# Fitting an antibody to a Tilletia redoxin

A lone phenylalanine is the only aromatic residue at this site on a redoxin domain-containing protein from Tilletia. It sits on a strand, among short helical stretches and a loop carrying acidic side chains. The binder is an antibody Fv, and all structures and binding outcomes here come from computation, not experiment.

Target: MSAINKLKSAIHPTIKEGSPFSPKPLLKENDPANANVSLENPTQGTIVVLGVPGAFSSTCSNQVPGYIEHAEQLKAKGVQNVYVVAINDVFVTKAWAEKLGADKTGGFVRILADDTGKFTQSLGLDFDATGLLGSHRPKRYAAIVSAGILKKLVVEEDPTQVQFTGAASVLSHL

Starting design: VH: EVQLVESGGGLVQPGGSLRLSCAASGFNFKYSAMSWVRQAPGKGLEWVSVIQGRGNANYADSVKGRFTISRHNSKNTLYLQMNSLRAEDTAVYYCARGSNILDVWGQGTTVTVSS VL: DIVMTQSPSFLSASVGDRVTITCRASQGIYIFLAWYQQKPGKAPKLLIYAASKLQSGVPSRFSGSGSGTEFTLTISSLQPEDFATYYCQQYDFDGITTFGQGTKLEIK

The two are predicted to dock like this:
Amino acid sequence: MSAINKLKSAIHPTIKEGSPFSPKPLLKENDPANANVSLENPTQGTIVVLGVPGAFSSTCSNQVPGYIEHAEQLKAKGVQNVYVVAINDVFVTKAWAEKLGADKTGGFVRILADDTGKFTQSLGLDFDATGLLGSHRPKRYAAIVSAGILKKLVVEEDPTQVQFTGAASVLSHL
Amino acid sequence: EVQLVESGGGLVQPGGSLRLSCAASGFNFKYSAMSWVRQAPGKGLEWVSVIQGRGNANYADSVKGRFTISRHNSKNTLYLQMNSLRAEDTAVYYCARGSNILDVWGQGTTVTVSS
Amino acid sequence: DIVMTQSPSFLSASVGDRVTITCRASQGIYIFLAWYQQKPGKAPKLLIYAASKLQSGVPSRFSGSGSGTEFTLTISSLQPEDFATYYCQQYDFDGITTFGQGTKLEIK
């Protein structure tokens, strides 16, 4: 990557706490043909959006099950859904959801494909993982969105680590 | 205070087996990834294996198929089962907390593979 | 595997000197690089992670920089306790990691 390309990436502003959460790019779930998921107009309740650097990676596969295990505690705090966003195609994210058991949560934990990367880019939450993973990827972040407003954004300083974006940590902000 | 204490090292013949243990204290072991790193005499550090809190494991190519990392979360203990040992496995073996960033290390246990 | 190459392999310096050690990755690793210090007969100690983040309890004379394939550890004013061997380490999302061969820093 040239220095100019790094500068272009740095001008995509990260979304800020207190701002409307209204990303326009669509996400896919389960089927590439008709599974267009929008988070542009979130419900009046609370959702958690969890960005992860890659489906099936050991760190991501160790993080996400915590949200499944804490589902009742999260619901008790008003969380309607946990949306896990990965820059992979929908076939990969579907297989990953089945492996983790997210598909058995009655829709509470949903694993979504940002196959174009545009959802993540629109939030200013991507980083250049080209040398390791072949593309830009989501940083590891947790966004708590209530009534369409970004109430809390936690971003790991190092995307390979889970220090502040685990389910227990997110619960402490609710 | 966080502590890691390795044990189980010793002298073993080529082709033999040995099991290393690492006793952990002072932190919530079951939520931490754990790693083994080794250092041959007079040589640098070589990563050996990692295990996540939920049991996902990865291995260096040099030990795949011969070494098995495991953990017993209720005993706060990390293990390394080493089979089919070779002379090049001779090293000090360190237990470390973490999967990528290794922020706490034990004192090491010495494994010597010699006829 | 990603190969991590440190330079120099040996460095002789005096107390008070500014010291720079370089680590090169065989392919781009973004900022996923750590630095460790190891004194004789002791386990390594984490100094720097994410290329530039200082680990808690590490003196501010240590600093790290770089991204992609080229990384630097700097000691701004060398102290007697800093004579040691230094290792860089690349890491990833699966806990797979490679260390550089080491740089031994000796008293001049």

Numbering runs sequentially along each chain. Antibody residues are marked VH or VL; unmarked residues belong to the target. Each trial is compared with the parent sequence, the best design up to that point.

## Trial 1: VH Arg54Tyr

Q: VH Arg54, in CDR-H2, lies against Asn62 and Pro65, makes backbone hydrogen bonds with Asn62, and forms a salt bridge with Glu69. What happens with tyrosine here?

A: The modelled interaction gets weaker. Tyrosine still touches Asn62 and Pro65 and hydrogen-bonds to Glu69, but the salt bridge and the bonds with Asn62 disappear. A neutral hydroxyl is probably a poorer partner for the carboxylate than arginine's positive charge.

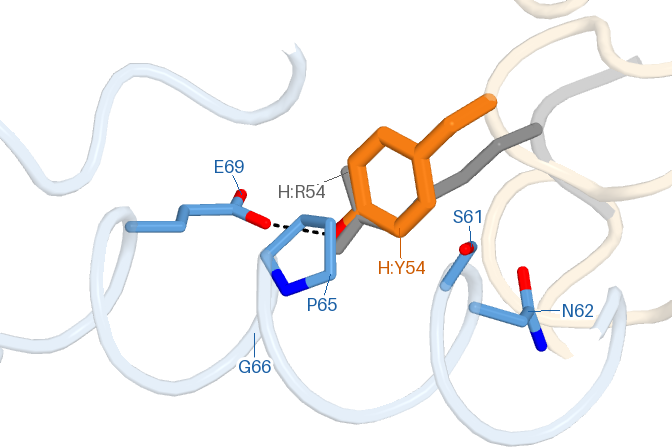
VH Arg54Tyr, with the old side chain in gray, the new one in orange, and target residues including Asn62, Pro65 and Glu69 in blue. Only one of the repeated predictions is pictured each time, with dashes for its possible hydrogen bonds; a bond that most other predictions lack is treated as absent in the text.

## Trial 2: VH Ala33Gly, Ile101Val; VL Asp92Asn, Asp94Gly

Q: VH Ala33 has no lasting target contact, and VH Ile101 rests on Gln161. VL Asp92 grazes Thr160, while VL Asp94 hydrogen-bonds to the Ser58 backbone. What comes of trimming side chains and removing both charges?

A: The set is predicted to stabilize the complex, and it becomes the parent sequence. The new residues touch the target lightly at most, but VL Phe93 gains a backbone hydrogen bond with Ser58, and VH Gln52 settles against that serine. Glycine may let CDR-L3 fit more closely, and shedding negative charge may suit an acidic site, though no single substitution can take the credit.

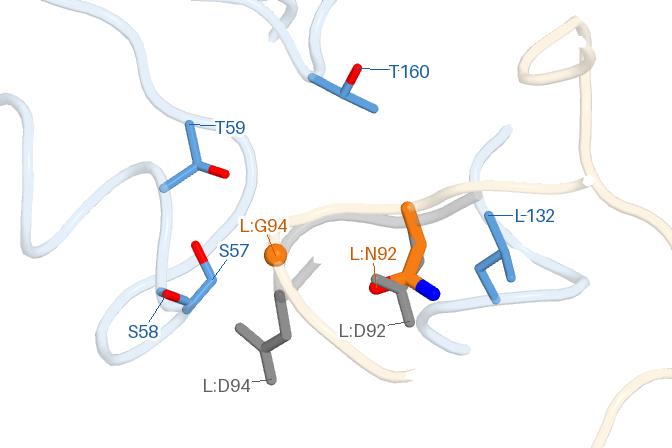
VL Asp94Gly and Asp92Asn beside Ser58, Thr59, Leu132 and Thr160.

## Trial 3: VH Arg54Ser, Asn100Phe; VL Ala50Phe, Tyr91Phe

Q: VH Arg54 pairs with Glu69, and VH Asn100 bonds to the Thr160 backbone. VL Ala50 touches Asp158, to which VL Tyr91 hydrogen-bonds. How do a serine and three phenylalanines fare?

A: They are expected to reduce affinity sharply, and no reliable binding arrangement emerges. The new side chains cannot reproduce those polar interactions, a plausible cause, although their separate effects are unknown.

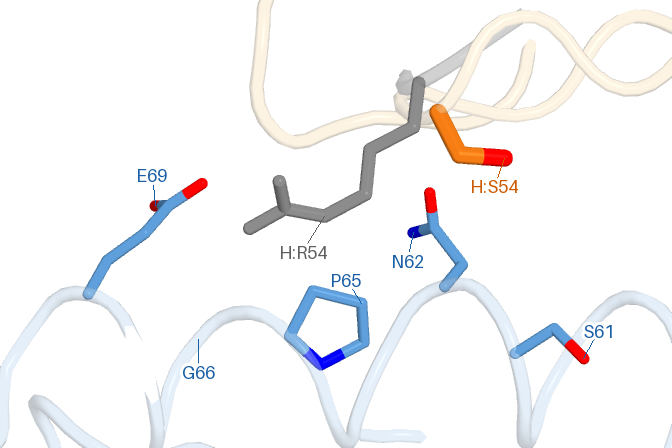
VH Arg54Ser, overlaid on the earlier design's pose, near Asn62, Pro65 and Glu69.

## Trial 4: VH Gly33Ala, Val101Ile; VL Asn92Asp, Gly94Ser

Q: VH Gly33 makes no steady contact, and VH Val101 brushes Asp158 and Gln161. VL Asn92 just reaches Leu132 and Thr160, as VL Gly94 does Ser58 and Thr59. What if the first three revert and the last becomes serine?

A: This is predicted to destabilize the complex. VH Ile101 leans on Gln161, VL Asp92 leans on Leu132, and VH Asn56 gains a bond to Ser58. However, VL Phe93 loses a hydrogen bond to Thr59, and VH Gln52 no longer nestles against Ser58. The fit around that helix may matter more than the added contacts.

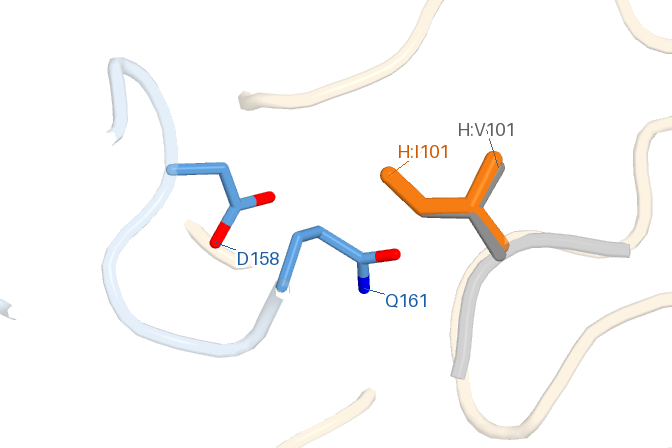
VH Val101Ile next to Asp158 and Gln161.

## Trial 5: VH Gly53Glu, Arg54Gln; VL Tyr91Lys, Phe93Trp

Q: VH Gly53 skims Asn62, VH Arg54 holds Glu69, and VL Tyr91 bonds to Asp158. VL Phe93 sits among Pro53, Leu133, Pro159 and Thr160. What follows from rearranging charges and enlarging that ring?

A: The modelled interaction gets much weaker, leaving the antibody's placement uncertain. Tryptophan may overfill the hydrophobic patch, and CDR-H2 turns more negative near Glu69. Either could contribute, as could losing the tyrosine.

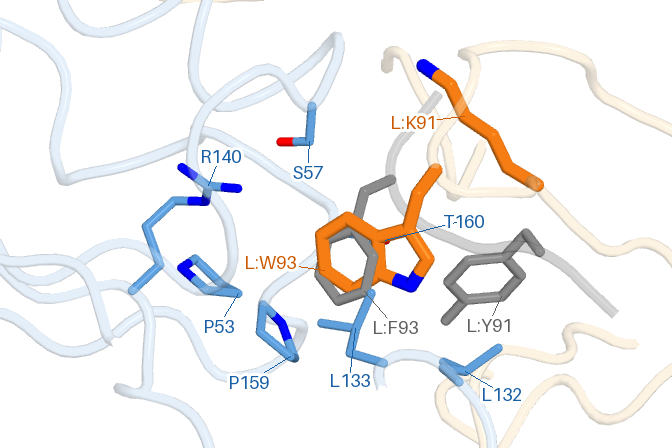
VL Phe93Trp and Tyr91Lys with Pro53, Leu133, Arg140, Pro159 and Thr160.

## Trial 6: VH Arg54Tyr

Q: VH Arg54 still engages Asn62, Pro65 and Glu69. How does tyrosine do now that the parent sequence carries the trial 2 substitutions?

A: Again it is expected to reduce affinity. Tyrosine keeps a backbone bond to Asn62, reaches Gly66 and hydrogen-bonds to Glu69. VH Lys30 takes up a salt bridge with Glu69, and VH Asn100 bonds to Thr59. Apparently none of this replaces arginine's combination of charge and hydrogen bonding.

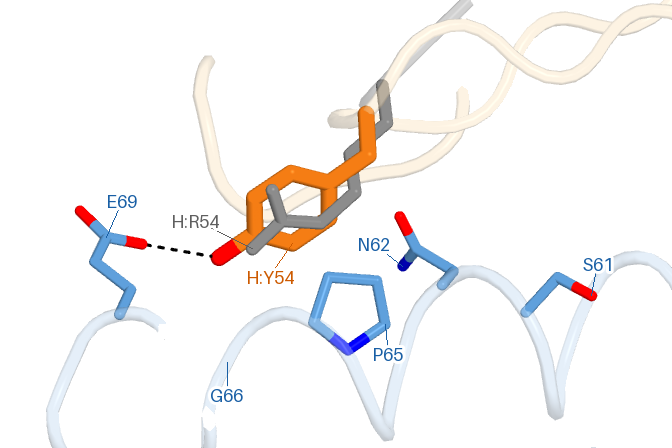
VH Arg54Tyr alongside Asn62, Pro65, Gly66 and Glu69.

## Trial 7: VL Ala50Ile

Q: VL Ala50, in CDR-L2, puts its methyl group against Asp158. What does a larger hydrocarbon do beside an acidic loop?

A: Isoleucine is predicted to stabilize the complex and is carried forward. It covers both Glu157 and Asp158, although VL Phe32 gives up its contact with Asp158. Acidic side chains have nonpolar carbons too, and the longer reach probably buries more of them.

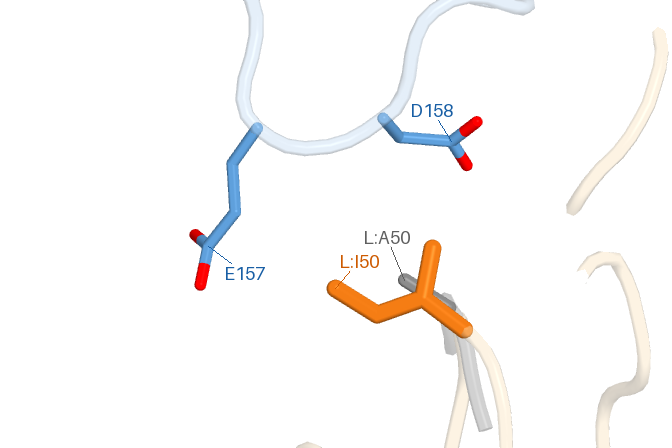
VL Ala50Ile beside Glu157 and Asp158.

## Trial 8: VL Thr97Leu

Q: VL Thr97, late in CDR-L3, has no persistent contact with the target. Does leucine make a difference?

A: The modelled interaction gets weaker. Leucine does not engage the target either, so the contacts offer no explanation. An effect on the loop's shape is possible.

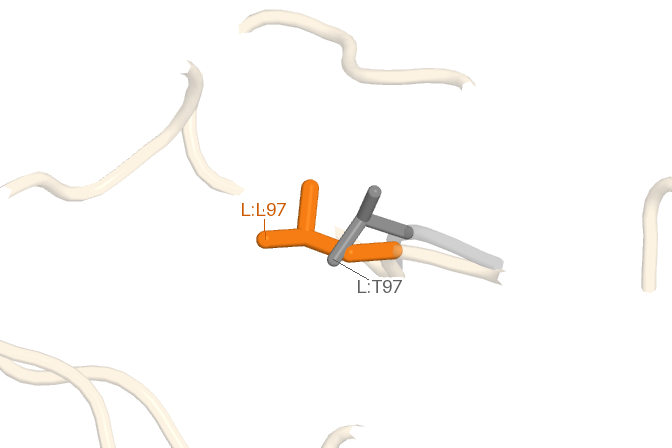
VL Thr97Leu, with no target residue near enough to draw.

## Trial 9: VL Gly28Ile

Q: VL Gly28, in CDR-L1, only brushes Gly131 and Leu132. What does adding a branched side chain bring?

A: The substitution is predicted to destabilize the complex, even though isoleucine presses against Gly131. Glycine permits backbone angles that branched residues resist, so strain may outweigh the contact.

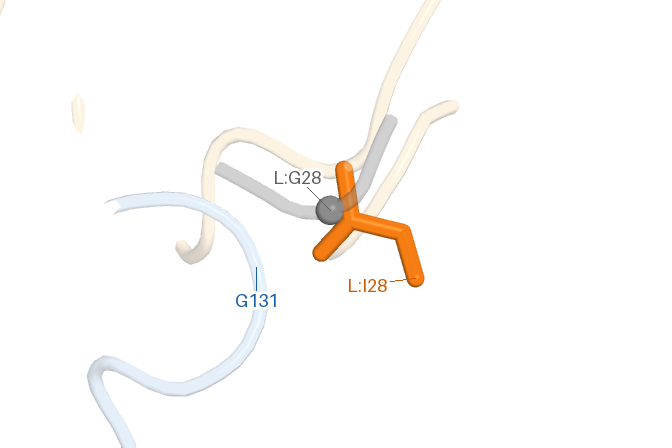
VL Gly28Ile next to Gly131.

## Trial 10: VH Asn100Ser

Q: VH Asn100, in CDR-H3, rests on Thr160 and hydrogen-bonds to its backbone. What about a shorter polar residue?

A: Serine is expected to enhance affinity and joins the parent sequence. It hydrogen-bonds to Thr160, while VH Gln52 gains a bond to Thr59. The compact hydroxyl may satisfy the threonine while letting the heavy chain sit better.

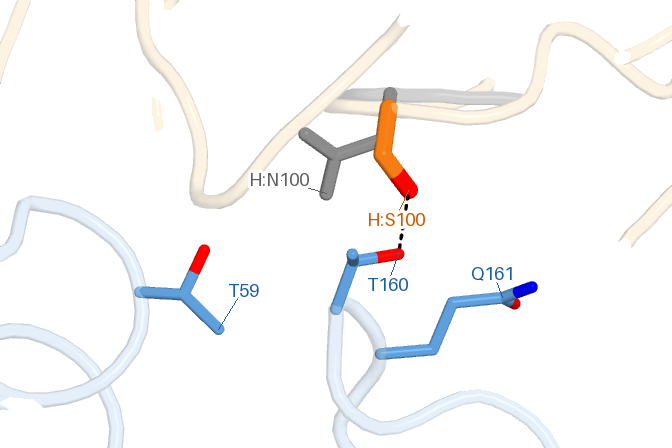
VH Asn100Ser near Thr59, Thr160 and Gln161.

## Trial 11: VH Gln52Tyr; VL Ile50Ala, Lys53Arg, Asn92Asp

Q: VH Gln52 hydrogen-bonds to Ser58 and Thr59. VL Ile50 covers Glu157 and Asp158, VL Lys53 forms a salt bridge with Glu157, and VL Asn92 grazes Thr160. How does this combination compare?

A: It is predicted to destabilize the complex greatly. VL Arg53 preserves the salt bridge, and VL Asp92 remains peripheral. VH Tyr52 touches Ser58 and Asn62 without glutamine's hydrogen bonds, and VL Ala50 scarcely reaches Asp158. Those losses are likely contributors, the latter consistent with trial 7.

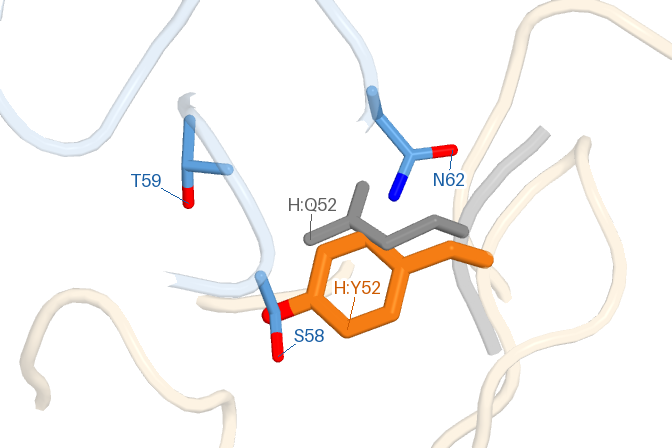
VH Gln52Tyr beside Ser58, Thr59 and Asn62.

## Trial 12: VL Gly28Leu, Phe32Leu, Phe93Gln, Gly94His

Q: VL Phe32 and VL Phe93 together cover Phe127, Leu132, Leu133, Pro159 and Thr160. VL Gly28 lightly touches Gly131 and Leu132, and VL Gly94 skims Ser58 and Thr59. What if both rings and both glycines are replaced?

A: A large loss of affinity is expected, with no trustworthy model of the bound state. Removing the rings probably strips the hydrophobic core of the interface, while the glycine replacements may crowd its edges.

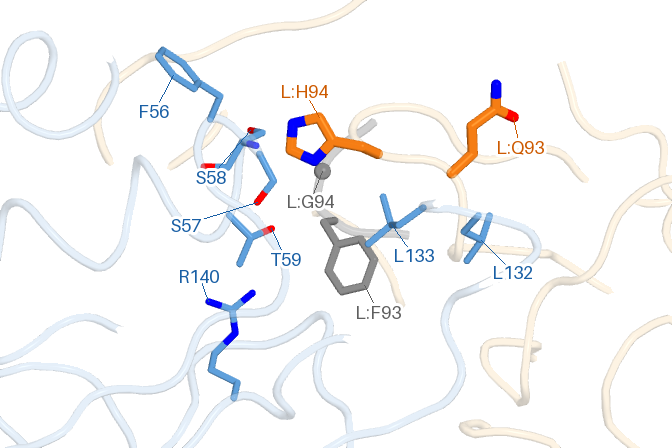
VL Phe93Gln and Gly94His, superposed on the earlier design's pose, near Ser58, Thr59, Leu132 and Leu133.

## Trial 13: VH Val101Ile

Q: VH Val101 makes glancing contact with Asp158 and Gln161. What does one extra carbon do alone?

A: The modelled interaction is essentially unchanged, and valine stays. Isoleucine lies more fully against Gln161, to no evident benefit. This suggests that other substitutions drove trials 2 and 4.

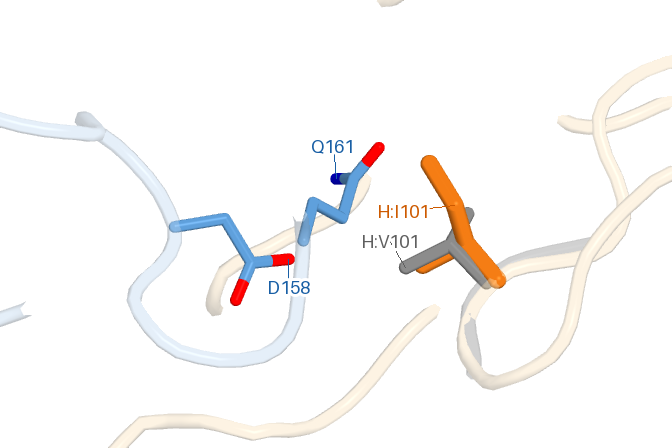
VH Val101Ile with Asp158 and Gln161.

## Trial 14: VH Ser100Val, Val101Leu; VL Gly28Asp, Phe32Thr

Q: VH Ser100 bonds to Thr160, and VH Val101 brushes Asp158 and Gln161. VL Gly28 skirts Gly131, while VL Phe32 spans Phe127, Leu132, Pro159 and Thr160. Where do these substitutions lead?

A: The modelled interaction gets far weaker. VL Thr32 reaches only Thr160, and VH Val100 loses serine's hydrogen bond. VH Leu101 stays marginal, and VL Asp28 meets Gly131. Hydrogen bonds to Thr59 and Asn62 also vanish, suggesting that the local losses unsettle the wider interface.

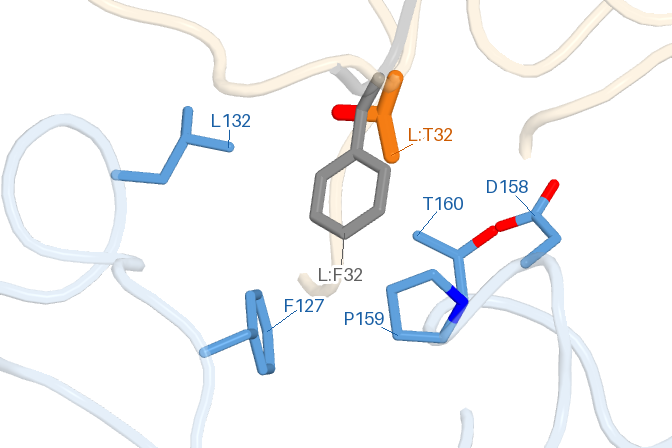
VL Phe32Thr among Phe127, Leu132, Asp158, Pro159 and Thr160.

## What this target wants

The best design comes from trial 10 and carries VH Ala33Gly, Asn100Ser and Ile101Val with VL Ala50Ile, Asp92Asn and Asp94Gly. Its interface is modelled with confidence, and its predicted binding is far stronger than the starting design's.

Final design: VH: EVQLVESGGGLVQPGGSLRLSCAASGFNFKYSGMSWVRQAPGKGLEWVSVIQGRGNANYADSVKGRFTISRHNSKNTLYLQMNSLRAEDTAVYYCARGSSVLDVWGQGTTVTVSS VL: DIVMTQSPSFLSASVGDRVTITCRASQGIYIFLAWYQQKPGKAPKLLIYIASKLQSGVPSRFSGSGSGTEFTLTISSLQPEDFATYYCQQYNFGGITTFGQGTKLEIK

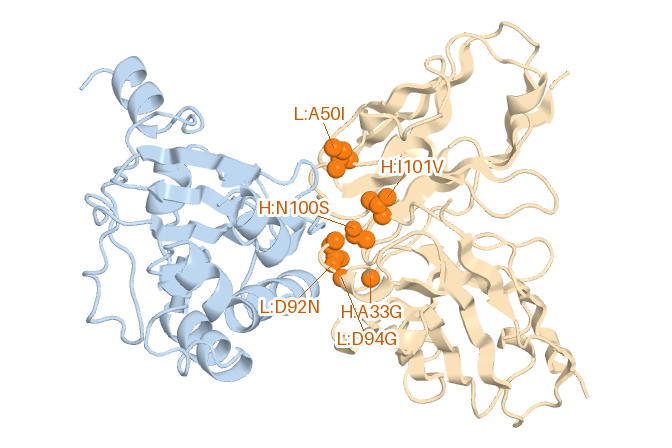
The whole final complex, with the target pale blue, the binder pale orange, and side chains that differ from the start as orange spheres.

The predictions favor an aromatic center: VL Tyr30, Phe32 and Phe93 over the hydrophobic surface around Phe127, with the VL Phe93 backbone bonded to Ser58 and Thr59. Around it, they favor VH Arg54 opposite Glu69, a positive VL residue 53 opposite Glu157, and VL Ile50 against the acidic loop. Hydrogen bonds come from VH Ser100 to Thr160, VH Gln52 to Ser58 and Thr59, and VL Tyr91 to Asp158.

Single substitutions best support VH Arg54, VH Ser100 and VL Ile50, and they argue for keeping VL Gly28 and VL Thr97. VH position 101 accepts valine or isoleucine. Grouped substitutions suggest, less firmly, keeping VL Gly94 and avoiding aspartate at VL position 92, replacement of the central rings, or bulk that costs a hydrogen bond.